Q: What is the target?

A: It is a DUF3168 domain-containing protein from Xylanimonas, possibly just one domain of it. All structures and binding outcomes here are computed, not measured.

Q: The target sequence is MTAPDVLHTALMTRLRAITSLQVFEFQVPDKPPADGQGRVYPYAVVWPGAGTPGPESTVTGASGDMWAASVNVAAGDPAWVLPAVTLVRQALSLLTLAPGITLTEVPLGGVVTKDPDVAPARWFLPTSWAALTP

The starting 84-residue minibinder is SLRELKKEVRKEQAEVFRKEMKIITAELKKQKGEGLSEDEVKEAKDFFKGSFKPNAKQYFEELEKMGEEEAMEVMRDYIKALRQ

Folding the sequences together gives this model.
Amino acid sequence: MTAPDVLHTALMTRLRAITSLQVFEFQVPDKPPADGQGRVYPYAVVWPGAGTPGPESTVTGASGDMWAASVNVAAGDPAWVLPAVTLVRQALSLLTLAPGITLTEVPLGGVVTKDPDVAPARWFLPTSWAALTP
Amino acid sequence: SLRELKKEVRKEQAEVFRKEMKIITAELKKQKGEGLSEDEVKEAKDFFKGSFKPNAKQYFEELEKMGEEEAMEVMRDYIKALRQ
């Protein structure tokens, strides 16, 4: 049985290995780093989920929890968001967080969107990730 | 040694950044529908360096907050992640 803290740590370690992307937990600093034009440099914000009950297997009668995390990818220029998302997807797709626990993307079907409530301006695309924990 | 692991982390971070720039430029080329000029590649590199520099600094600042044995173990795990 793998604790959620261990899974969260493994996720954060992998994300922090994406060197072109700052990684924050829960919130972004009030004044995130930006270039000389005021365009915020690329970052990801991570929210771990509490998990949900996984699909029940009628063959074994066993079930596990679905561990989840949200990774919201953002930048101060819409042109840079999708390249940053590609870095996240390549890093996390089929990532083994722990023995027998593999991360997969949960498709959200979204587009790069401007955040209406923040300054300096930011565009973002949320991504969602899940792993079945035995 | 702690000093040798820090040197290895910096080397691996730089190598990963170079690989990331290949992915970034390939994605930008796809979005544009044609090749990128030297100025466009430089602009992308300069922009993503804006996240690279504070990532490196922040990582080592976090290591300073833990004991040497713990920091070395954390660095070994991070090097594995950098190497994928």
């Amino acid at each position: 049985m793998t604790a959620p803290d261990v899974l969260h740590t493994a996720l954060m370690t992998r994300l922090r290995a994406i060197t072109s992307l700052q990684v924050f937990e829960f919130q972004v600093p009030d004044k995130p780093p930006a270039d000389g034009q005021g365009r915020v440099y690329p970052y990801a914000v991570v929210w771990p989920g509490a998990g949900t009950p996984g699909p029940e297997s009628t063959v074994t009668g066993a079930s596990g929890d679905m561990w989840a995390a949200s990774v919201n990818v953002a930048a101060g220029d819409p042109a840079w968001v999708l390249p940053a998302v590609t870095l996240v997807r390549q890093a996390l797709s089929l990532l083994t967080l722990a023995p027998g626990i593999t991360l997969t993307e949960v498709p959200l079907g979204g587009v790069v969107t401007k955040d209406p409530d923040v300054a300096p301006a930011r565009w973002f695309l949320p991504t969602s990730w899940a792993a079945l924990t035995p | 040694s702690l000093r040798e692991l820090k040197k290895e982390v910096r080397k691996e971070q730089a190598e990963v950044f170079r690989k990331e720039m290949k992915i970034i430029t390939a994605e930008l080329k796809k979005q544009k529908g044609e090749g990128l000029s030297e100025d466009e590649v430089k602009e992308a590199k300069d922009f993503f360096k804006g996240s690279f520099k504070p990532n490196a600094k922040q990582y080592f600042e976090e290591l300073e907050k833990m004991g040497e044995e713990e920091a070395m173990e954390v660095m070994r795990d991070y090097i594995k992640a950098l190497r994928q």

Where do they meet?

A: The binder's three helices cover the target's T19–S20 loop, its neighboring strand, Y41 and P42, and a helical face running from W80 to Q90.

Q: Is the V16N, P54L variant predicted to bind better, worse or the same?

A: Better. N16 only grazes target T19, which valine packed against. In helix 2, L54 trades proline's contact with target Q22 for P33 and Y41, plausibly a better home for a hydrophobic side chain. Neither mutation is isolated, and both enter the parent sequence.

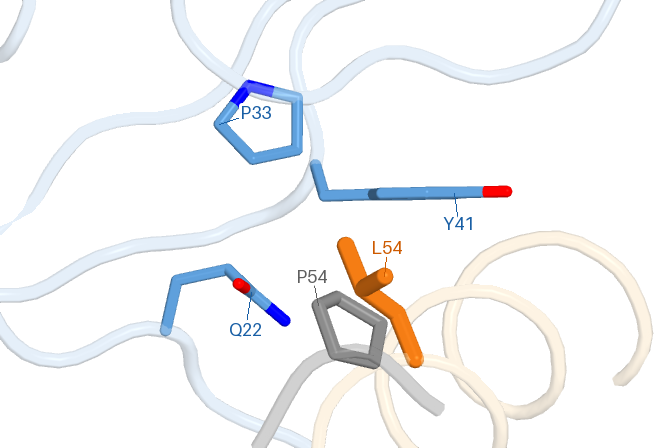
P54L with target Q22, P33 and Y41; the old side chain is gray, the new orange and the target's residues blue. Throughout, dashed lines are the polar contacts of just the one model drawn; a bond that most other predictions lack is treated as absent in the text.

Q: Do I23T and Q84E make a better or a worse binder?

A: Neither; predicted binding stays comparable. In helix 1, T23 still lies against target L87 and Q90, and its hydroxyl hydrogen-bonds to Q90. Binder residue 84 only skims target R14 either way. The parent sequence stays.

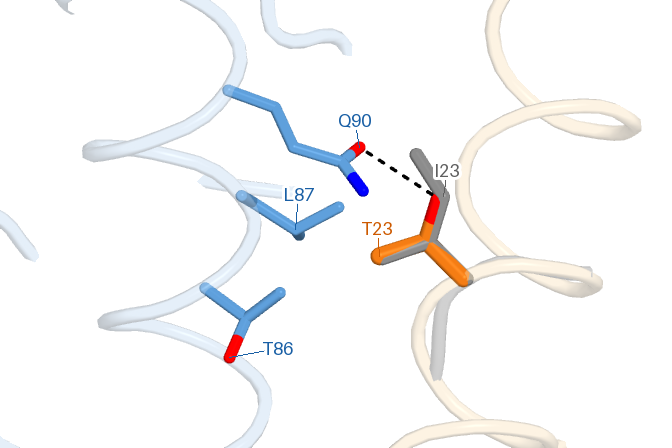
I23T with target T86, L87 and Q90.

Q: What is the expected impact of E27D, F48N and A81P?

A: Negative. F48, in helix 2, lies against target S20, P42, W80 and A84, whereas small, polar asparagine hardly reaches that patch, a likely cost. D27 keeps the hydrogen bond to target T86, while P81 loses alanine's faint contacts and may strain helix 3.

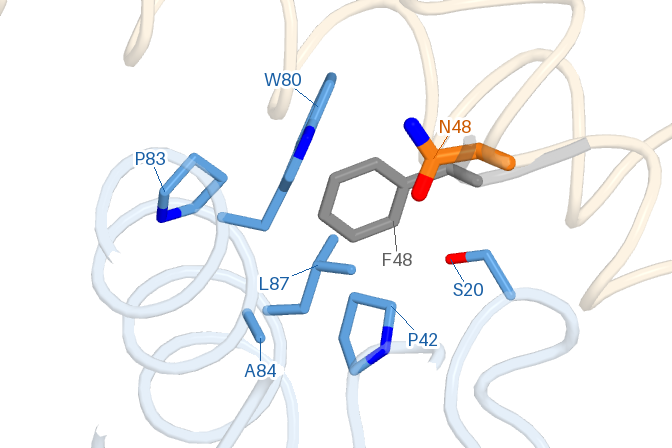
F48N with target S20, P42, W80 and P83.

Q: How does the F47I, S51N, N55K variant compare with the parent sequence?

A: It is predicted to bind better. All three sit in helix 2. I47 covers less than phenylalanine but retains target Y41, P42 and W80. N51 keeps hydrogen bonds to target S20 and Q22 and adds one to P42's backbone. K55 bonds to the target backbone at R16, I18 and L21, where asparagine reached T19 and L21; lysine's amine suits the exposed carbonyls at a helix end. All three are carried forward.

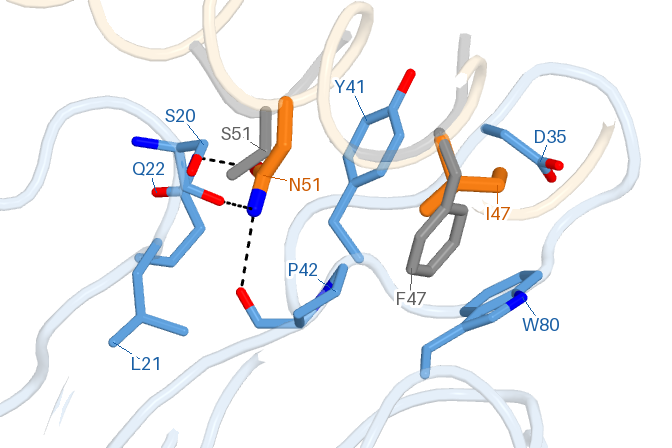
F47I and S51N with target S20, Q22, Y41, P42 and W80.

Q: Would I23Q, F48L and F52L give a better or a worse binder?

A: A far worse one, by prediction. L48 loses target P42, P83 and A84, L52 loses S20, and Q23 loses T86. Leucine is hydrophobic too, so the aromatic rings' size and shape may matter, though the mutations cannot be separated.

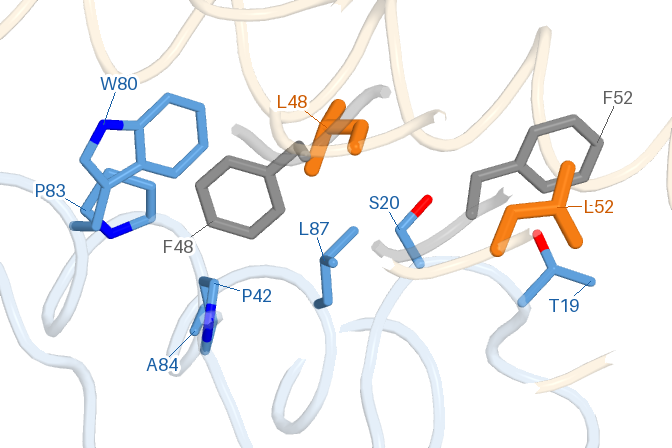
F48L and F52L with target T19, S20, P42, W80 and P83.

Q: What effect should L36I and G50W have?

A: Most likely a negligible one. The binder's loop residue 36 touches target A79 with either side chain. W50 settles against target Y41, which glycine hardly met, yet brings no predicted gain. Neither is kept.

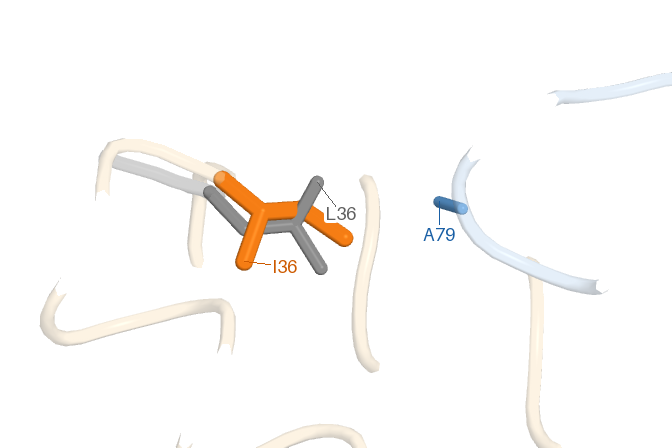
L36I with target A79.

Q: Is the F48M, N51D variant better, worse or the same?

A: Worse, in the prediction. M48 keeps only target P42 and W80 from phenylalanine's patch. D51 still bonds to target Q22 but loses the S20 and P42 backbone bonds, probably because aspartate cannot donate hydrogen bonds to carbonyls.

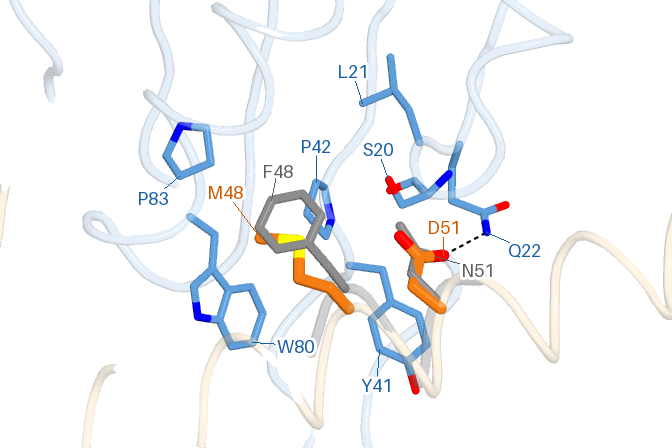
N51D and F48M with target S20, Q22, P42 and W80.

Q: Do N16V and N51S make a better or a worse binder?

A: Neither; modelled binding is comparable, and the parent sequence stands. Both restore starting residues. V16 rests on target T19 again, and serine, able to donate like asparagine, bonds to target S20 and Q22. This suggests the earlier gains owe more to the accompanying mutations.

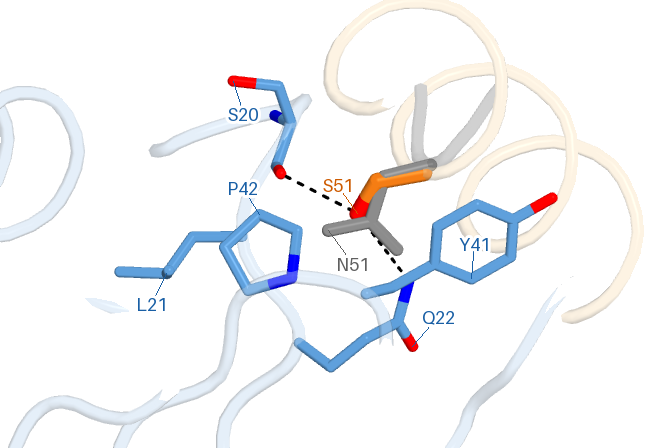
N51S with target S20, Q22, Y41 and P42.

Q: What is the predicted impact of I47V and Y78F?

A: Negligible, so they are left out. The shorter V47 gives up target D35 and P42 but holds Y41 and W80. In helix 3, residue 78 only brushes target R16 and A17, with or without its hydroxyl.

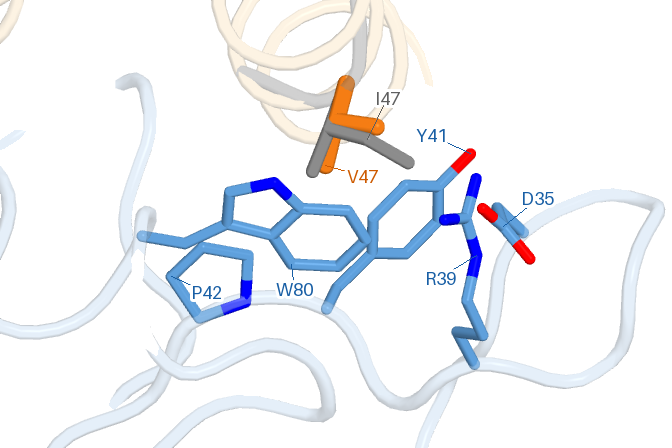
I47V with target D35, Y41, P42 and W80.

Q: Where does the F17S, I23N, L82E variant stand against the parent sequence?

A: It is predicted to bind worse. Each mutation swaps a hydrophobic side chain for a polar one. S17 loosens from target S20, N23 retains Q90 but loses T86 and L87, and binder E82 scarcely meets target A17. The lost packing may add up.

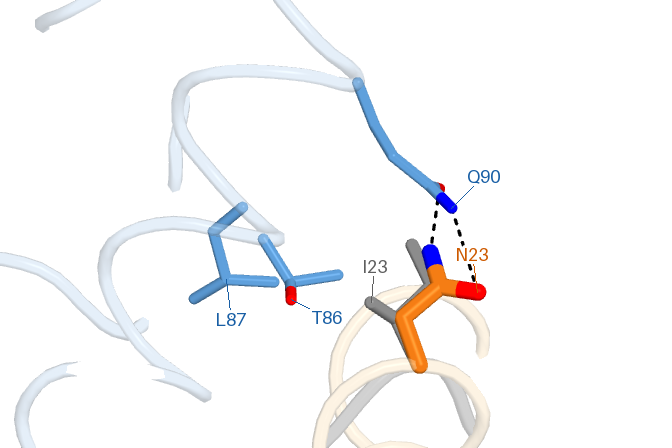
I23N with target T86, L87 and Q90.

Q: Do E27M, N51R and Q84N yield a better or a worse binder?

A: A worse one, as modelled. M27 stays against the target helix but cannot keep glutamate's hydrogen bond to T86. R51, perhaps too long, retains the bond to target Q22 but loses those to the S20 and P42 backbone. N84 drops its bond to target R14.

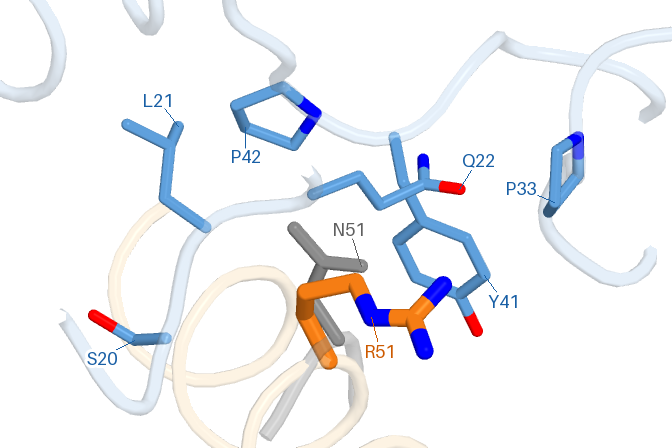
N51R with target S20, Q22, Y41 and P42.

Q: How should E20L, E43Q and K55M affect binding?

A: Negatively, most likely. In helix 1, E20 hydrogen-bonds to both backbone and side chains of target T19 and S20; leucine keeps only the packing. M55 likewise lies along that loop without lysine's backbone bonds, and Q43 gives up a salt bridge to target R39. Hydrophobic contact seems a poor substitute here.

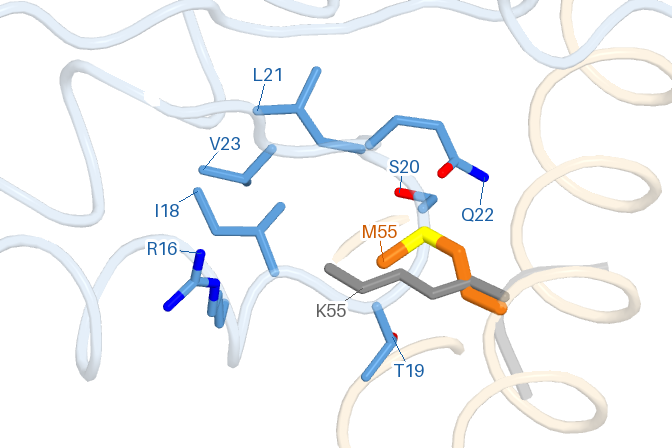
K55M with target R16, I18, T19 and L21.

Q: Is the E43A, N51K, K55E variant better, worse or the same?

A: Far worse, by prediction. A43 loses the salt bridge to target R39, and K51 stays near target S20 and Q22 without hydrogen bonds. E55 loses lysine's backbone bonds, as expected when a carboxylate faces carbonyl oxygens.

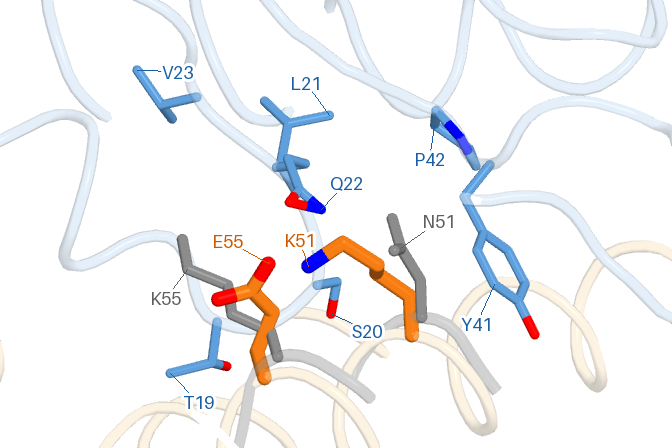
N51K and K55E with target T19, S20, L21 and Q22.

Q: Would L28F, A44E and F48I make a better or a worse binder?

A: A worse one is predicted. E44 gains a hydrogen bond to target W80, but I48 withdraws from nearly all of phenylalanine's patch, and F28, though larger, loosens from target P83. Again, losing the ring at 48 is a plausible cause.

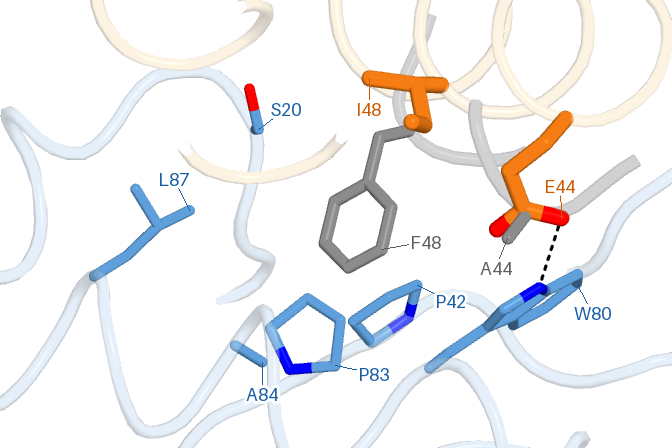
F48I and A44E with target S20, P42, W80 and P83.

Q: What is the likely impact of I47A, N51S and Q84N?

A: Negligible in the prediction, so the parent sequence remains. A47 keeps only target W80, N84 loses the bond to target R14, and S51 preserves bonds to target S20 and Q22. Neither bulk at 47 nor the R14 bond appears essential.

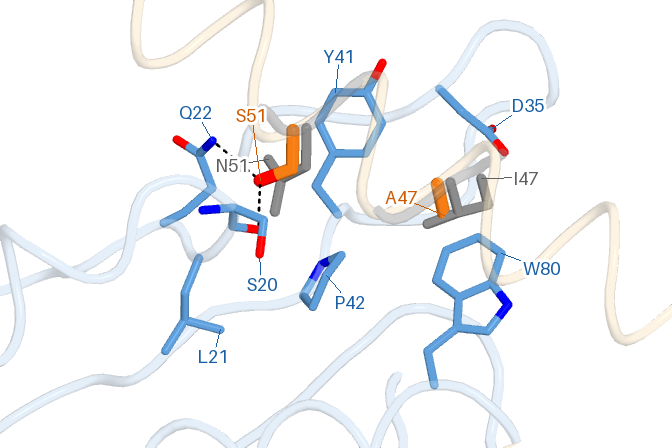
N51S and I47A with target S20, Q22, Y41 and W80.

Q: How does the E20L, I47F variant compare?

A: It is predicted to be far worse. L20 again forfeits the hydrogen bonds to target T19 and S20. F47 adds contacts with target R39 and V40, while binder Q31 and L36 lose target A79. The bigger ring may shift the fit, but its share is uncertain.

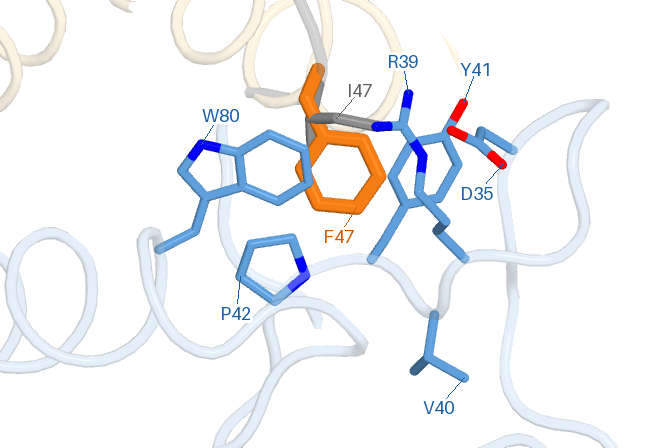
I47F with target R39, V40, Y41 and W80.

Q: Do E20Y, L28V and G50Y give a better or a worse binder?

A: A worse one, as computed. Y20 touches target I18 and L87 but loses glutamate's hydrogen bonds, the likeliest cause. V28 keeps leucine's contact with target P83, and Y50 adds packing against target Y41.

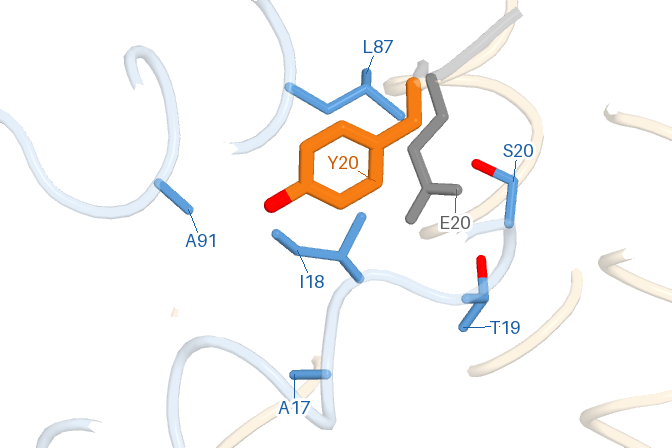
E20Y with target I18, T19, S20 and L87.

Q: Which design comes out best?

A: The one carrying V16N, P54L, F47I, S51N and N55K. It has a confidently modelled interface and is predicted to bind far better than the start.

Its sequence is SLRELKKEVRKEQAENFRKEMKIITAELKKQKGEGLSEDEVKEAKDIFKGNFKLKAKQYFEELEKMGEEEAMEVMRDYIKALRQ

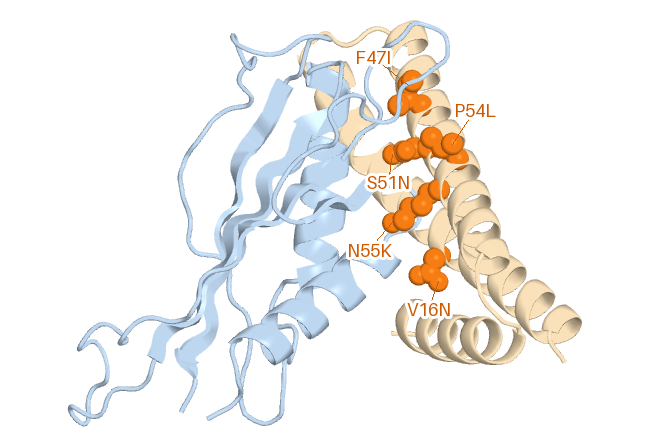
The final complex, with the target pale blue, the binder pale orange and side chains that differ from the start as orange spheres.

Q: What does this target want from a binder?

A: The predictions favor hydrogen bonds around the target's T19–S20 loop, beside a well-filled hydrophobic patch, though grouped mutations make each position's role an inference. On the binder, that means glutamate at 20, lysine at 55, a small neutral donor such as asparagine or serine at 51, and phenylalanine at 48 against target P42, W80 and P83.

They also support leucine at 54 and keeping F17, F52, E27 and E43. Position 47 accepts aliphatic side chains down to alanine, 23 accepts isoleucine or threonine, and bulk at 50 shows no benefit. They disfavor replacing E20 or K55, putting a charge at 51, or removing the ring at 48.